A lone tyrosine stands among the acidic and aliphatic side chains of a helical site on the target, a DUF2312 domain-containing protein from Hyphomicrobiales.

The target's sequence is: MDKTTLLTLFTEARRRAEAGDLDIMAQYEIIRELEKQGLPSEKARAILARLIEAQDIDLAEMERLLDVMDQG

The binder, a nanobody, starts as: QVQLAESGGGLVQPGGSLRLSCSASGGISMFYTMGWYRQAPGKQRELVASIFKYGGGETNYADSVKGRFTISRDNVEKRVYLEMNNLKPEDTAVYYCNAQRPSAEYWGQGTQVTVSS

A model of the two together, with the target as the first chain:
Amino acid sequence: MDKTTLLTLFTEARRRAEAGDLDIMAQYEIIRELEKQGLPSEKARAILARLIEAQDIDLAEMERLLDVMDQG
Amino acid sequence: QVQLAESGGGLVQPGGSLRLSCSASGGISMFYTMGWYRQAPGKQRELVASIFKYGGGETNYADSVKGRFTISRDNVEKRVYLEMNNLKPEDTAVYYCNAQRPSAEYWGQGTQVTVSS
Repeated sequence: MDKTTLLTLFTEARRRAEAGDLDIMAQYEIIRELEKQGLPSEKARAILARLIEAQDIDLAEMERLLDVMDQG
Repeated sequence: QVQLAESGGGLVQPGGSLRLSCSASGGISMFYTMGWYRQAPGKQRELVASIFKYGGGETNYADSVKGRFTISRDNVEKRVYLEMNNLKPEDTAVYYCNAQRPSAEYWGQGTQVTVSS
């Protein structure tokens, strides 16, 4: 895979990771409001966990792509 | 590769204060939890304090340091700090910065803190 393609993939993963921060922050605020009101938050925390794991996939992909580009 | 760098360790008298600092190559924004562990000679490494990235920075402290140590995260300076007050000889250890995301964990090389007369 040439370096132009690798850089494109890296940039797209970075964009998804950056967008993920907004989703995680919004989900955390939902959780804080539920818990402030004494309402169940387990489902909302499960969603938060999935958002965090999804962003981690993008962060790990960025790291791998940087390693590949440095070897080429 | 991510590299963590600690600073601020040293020799201090009992009752004194130190401020540890940790930075990461590329910044700290990728880590969900950052914190400090310590290891004294002949002992296992133990959590001292940790801080979560979101929600205003939820913190967790070892019982032995509650009320004396404060962890904080500065997104502008891209650093995590440990303010250590009222230091005791029992706090003598190598302090390690730790940073985590679900699929990766990173450690600093450690900074020595020695509390002695």

Numbering runs sequentially along each chain, not by an antibody scheme. Structures and binding outcomes alike are computed rather than measured. Each variant is built on the best design so far, called the template.

Is it true that Tyr32His in CDR1, with Ser103His in CDR3, would leave binding unaffected? No, predicted binding rises, and this variant becomes the template. His32 still touches target Ile52 and hydrogen-bonds to Gln55, but loses tyrosine's bond to the Ile52 backbone. His103 trades serine's bonds to target Asp56 for bonding and packing with Glu53. Binder Tyr54 also gains a bond to target Gln55, and binder Glu58 meets target Tyr28. Neither replacement can be credited alone.

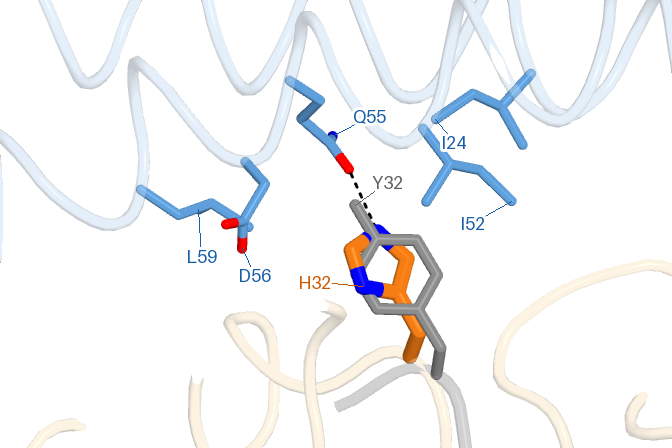
Tyr32His, old side chain gray and new orange, with target Ile24, Ile52, Gln55, Asp56 and Leu59 in blue. Throughout, dashed lines are the polar contacts of just the one model drawn; some don't hold up in repeat predictions, and the text doesn't count them.

Is the His32Phe variant better, worse or the same as the template? About the same, by prediction, so histidine stays. Phenylalanine rests against target Ile52 and Gln55 without histidine's hydrogen bond, suggesting that a ring's packing suffices here.

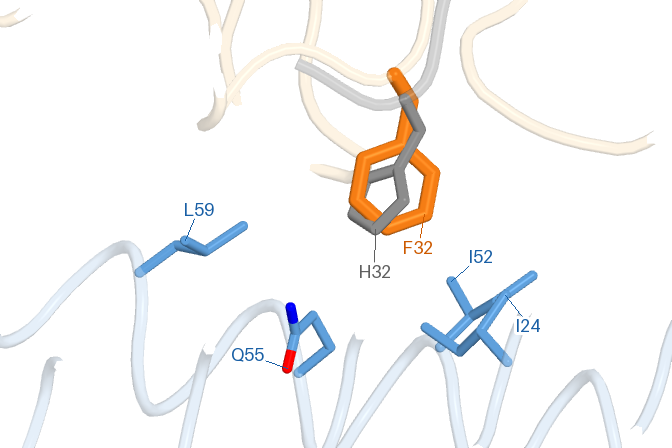
His32Phe beside target Ile24, Ile52, Gln55 and Leu59.

Where does Met30Leu, in CDR1, land relative to the template? Above it in predicted binding, and it is kept. Methionine lies against target Leu59 and Glu63, whereas leucine meets Met62. Binder Phe52 and Pro102 gain contact with target Ile52 and Glu53, respectively, so the branched side chain may seat the loops better.

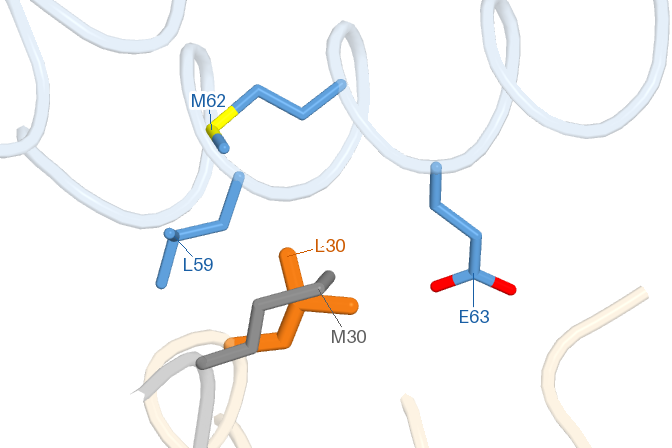
Met30Leu near target Leu59, Met62 and Glu63.

How is the favourability of binding affected by Phe52Val and Tyr54Phe in CDR2? It is predicted to fall, and the template stands. Valine loses the ring's contacts with target Tyr28 and Ile52. Phe54 keeps its packing but lacks the hydroxyl that bonds to target Asp21 and Gln55. Either loss could be responsible.

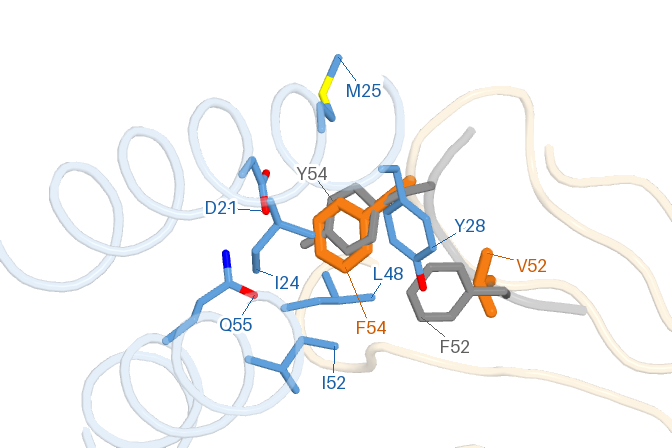
Phe52Val and Tyr54Phe with target Asp21, Tyr28, Ile52, Gln55 and their neighbours.

Would Glu58Asp, in CDR2, leave binding unaffected? Essentially yes, in the model, and glutamate stays. Both acids touch and hydrogen-bond to target Tyr28, so the shorter reach seems sufficient.

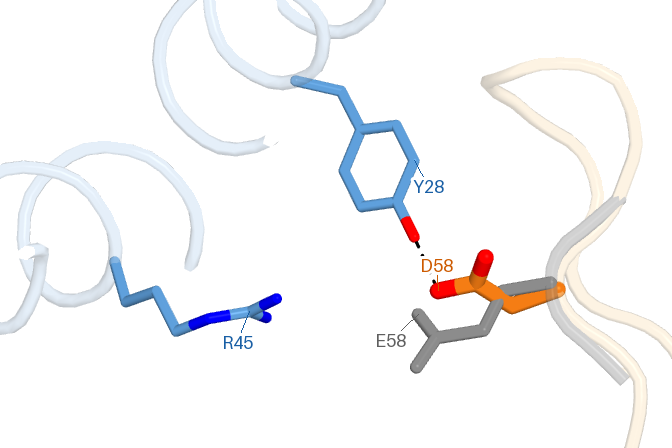
Glu58Asp near target Tyr28 and Arg45.

Does Lys53His, in CDR2, make binding better, worse or the same? Far worse, the prediction says. Lysine's salt bridge to target Asp21 dwindles to a glancing contact, probably because histidine is shorter and mostly uncharged.

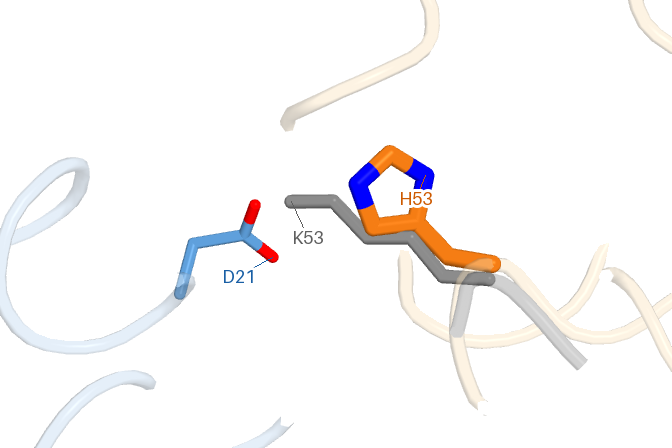
Lys53His beside target Asp21.

Where does Gln100Arg, in CDR3, stand against the template? Above it in computed binding, and it is carried forward. Neither side chain holds a lasting contact with the target, so contacts do not explain the gain. Longer-range attraction to the acidic site is one possibility.

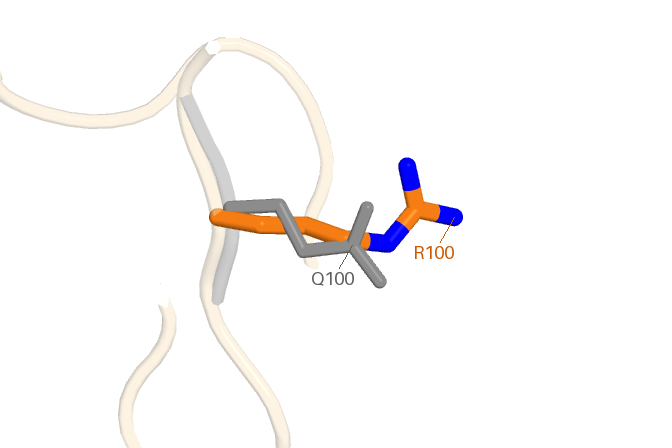
Gln100Arg, with no target residue near enough to draw.

What do Gly55Phe in CDR2 and His103Thr in CDR3 do to the favourability of binding? It drops sharply in the model. Phe55 reaches target Tyr28 and Arg32, where glycine only grazes Tyr28, and Thr103 bonds to target Asp56 instead of Glu53. Meanwhile, binder Phe52, Glu58 and Arg101 each lose some contact. The added bulk may disturb the fit, though the two effects cannot be separated.

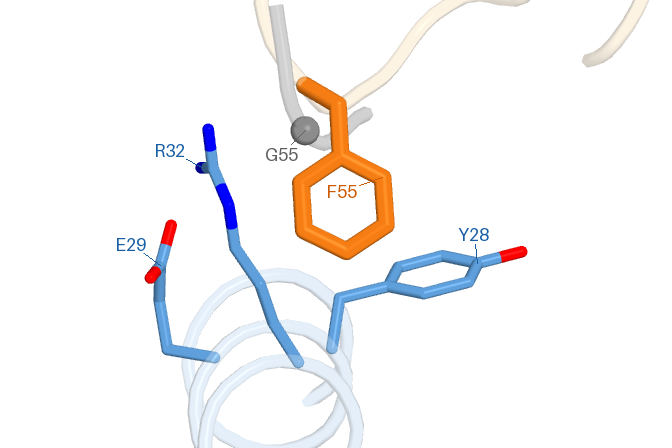
Gly55Phe near target Tyr28, Glu29 and Arg32.

Is it true that Tyr54Gly, with Arg101Ser in CDR3, would leave binding unchanged? No, predicted binding falls steeply. In the template, Tyr54 bonds to target Asp21 and Gln55 and covers Ile24 and Met25, while Arg101 forms salt bridges with target Asp56 and Glu63. With both side chains replaced, the binder cannot be placed reliably.

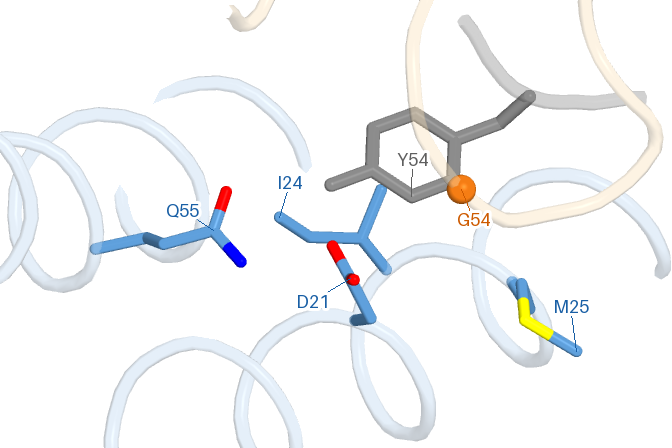
Tyr54Gly with target Asp21, Ile24, Met25 and Gln55.

Is a variant with Arg101Asn and Tyr106Glu, both in CDR3, better, worse or the same? Far worse, as modelled. Neither new residue steadily engages the target, and the binder shifts. Arginine's salt bridges disappear along with tyrosine's bond and packing at target Glu63, which the new glutamate may repel.

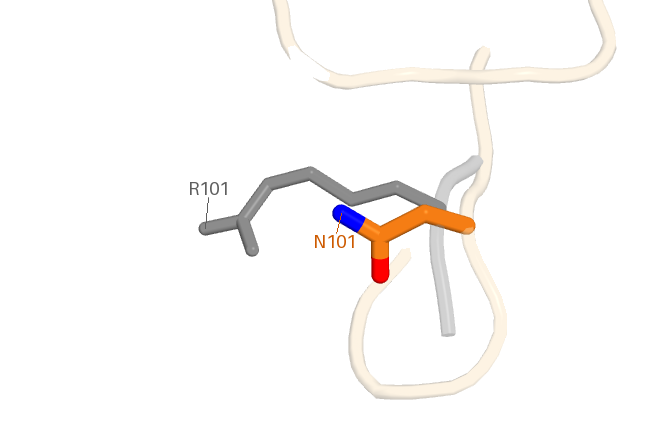
Arg101Asn, the old binder laid onto the new pose, with no target residue near enough to draw.

Where does Arg101Glu land relative to the template? Far below it in predicted binding, with no trustworthy placement on the target. An acid facing target Asp56 and Glu63 would plausibly turn arginine's attraction into repulsion.

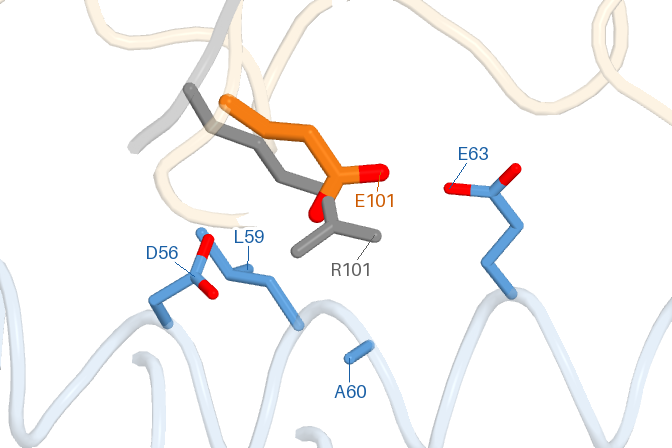
Arg101Glu, laid onto the earlier pose, with target Asp56, Leu59, Ala60 and Glu63.

How does the favourability of binding respond to Tyr54Ile with Arg101Lys? It is computed to fall greatly, and the binder's position becomes uncertain. Isoleucine lacks tyrosine's ring and hydroxyl, while lysine keeps the charge but not the broad guanidinium group that bridges the target's acids. This pairing cannot show whether lysine alone would serve.

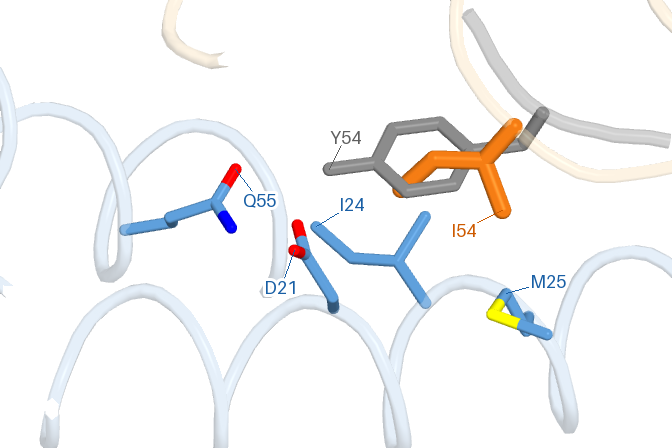
Tyr54Ile, laid onto the earlier pose, with target Asp21, Ile24, Met25 and Gln55.

Would Arg101Ser by itself leave binding unaffected? No, a large drop is predicted. Serine hydrogen-bonds to target Glu63, but the salt bridges and arginine's packing against target Leu59 and Ala60 vanish, and the binder shifts. Both charge and reach appear to matter.

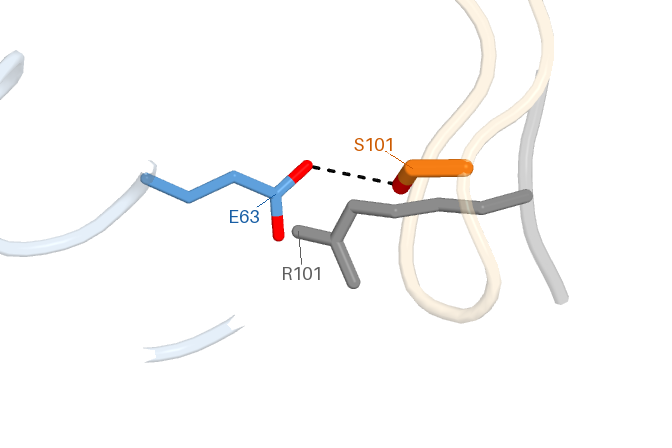
Arg101Ser, the old binder laid onto the new pose, with target Glu63.

Is Tyr54Met better, worse or the same for binding? Far worse, by prediction. Methionine touches only target Asp21, giving up tyrosine's hydrogen bonds and its contact with target Ile24 and Met25. A flexible hydrophobic chain seems a poor substitute for a ring with a polar tip.

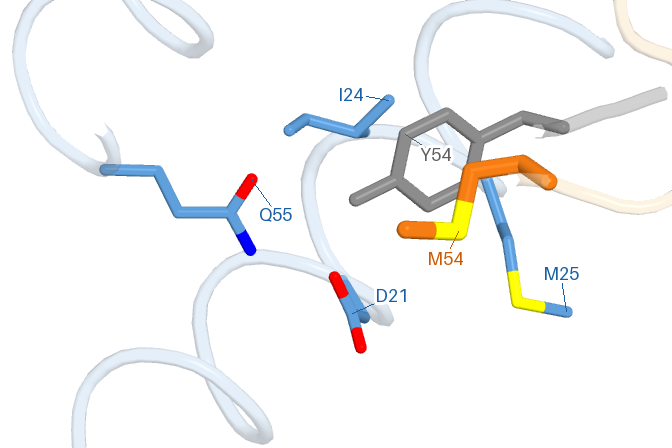
Tyr54Met with target Asp21, Ile24, Met25 and Gln55.

Where does Gly55Trp with Glu58Tyr stand against the template? Far below it in modelled binding. Glycine and glutamate both sit by target Tyr28, and large rings may crowd that spot, but no dependable complex emerges to confirm this.

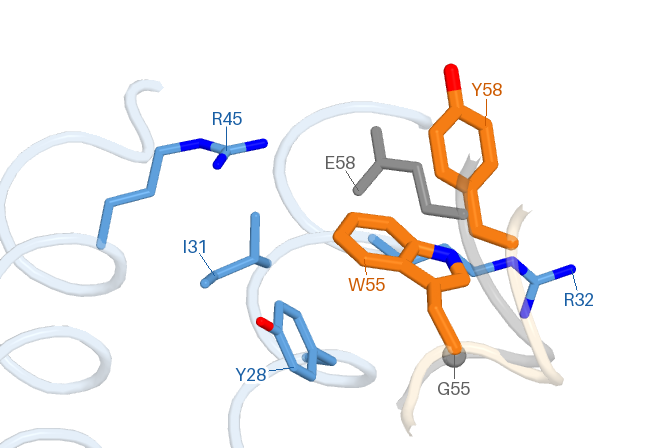
Gly55Trp and Glu58Tyr with target Tyr28, Ile31, Arg32 and Arg45.

How is the favourability of binding affected by Glu58Asp, now that the template carries Arg100? It is predicted to stay about level, and glutamate remains. Aspartate again preserves the bond and packing with target Tyr28.

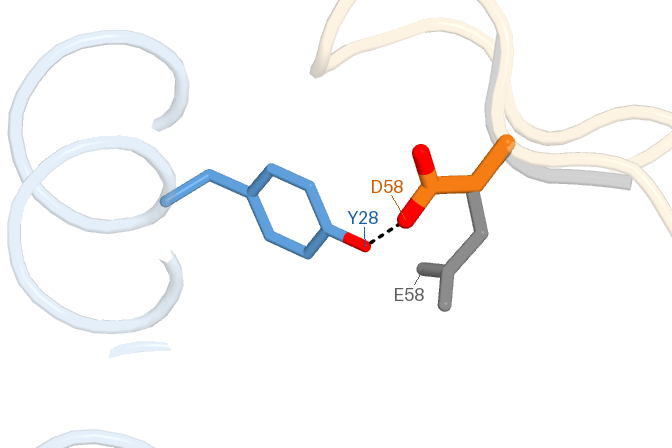
Glu58Asp beside target Tyr28.

Is it true that Gly26Val, in CDR1, would leave binding unaffected? No, predicted binding drops heavily. Valine presses against target Leu66, which glycine only brushes, so the contacts offer no clear explanation. The loop may need glycine's backbone freedom.

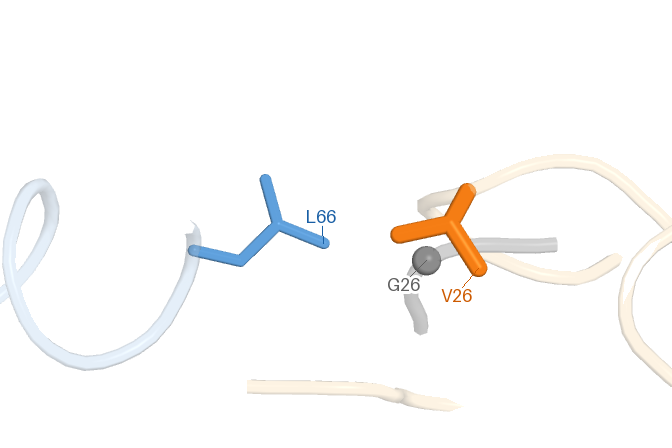
Gly26Val beside target Leu66.

The best design carries Met30Leu, Tyr32His, Gln100Arg and Ser103His. Its interface is modelled with confidence, and it is predicted to bind far better than the start.

Its sequence is: QVQLAESGGGLVQPGGSLRLSCSASGGISLFHTMGWYRQAPGKQRELVASIFKYGGGETNYADSVKGRFTISRDNVEKRVYLEMNNLKPEDTAVYYCNARRPHAEYWGQGTQVTVSS

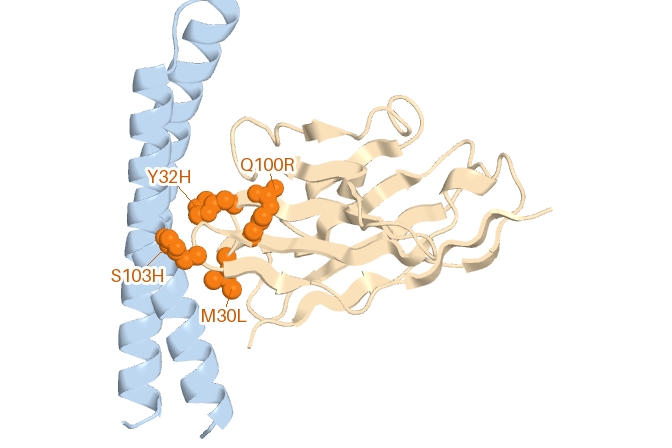
The final complex, target pale blue and binder pale orange, with side chains that differ from the start as orange spheres.

The predictions favour a binder that meets this target's acids with long, positive side chains: Arg101 for target Asp56 and Glu63, and Lys53 for target Asp21. They also favour tyrosine at binder position 54, its ring on target Ile24 and Met25 and its hydroxyl bonded to Asp21 and Gln55.

Around these anchors, the binder's Leu30 and Arg100 each improve predicted binding, position 32 accepts histidine or phenylalanine, and position 58 accepts either acid. Its Phe52, His103 and Tyr106 make plausible supporting contacts, though none is tested alone. The predictions argue against removing the positive charge at 53 or 101, giving up the tyrosine at 54 and putting valine at 26; on the less direct evidence of paired replacements, they also discourage bulky rings at 55.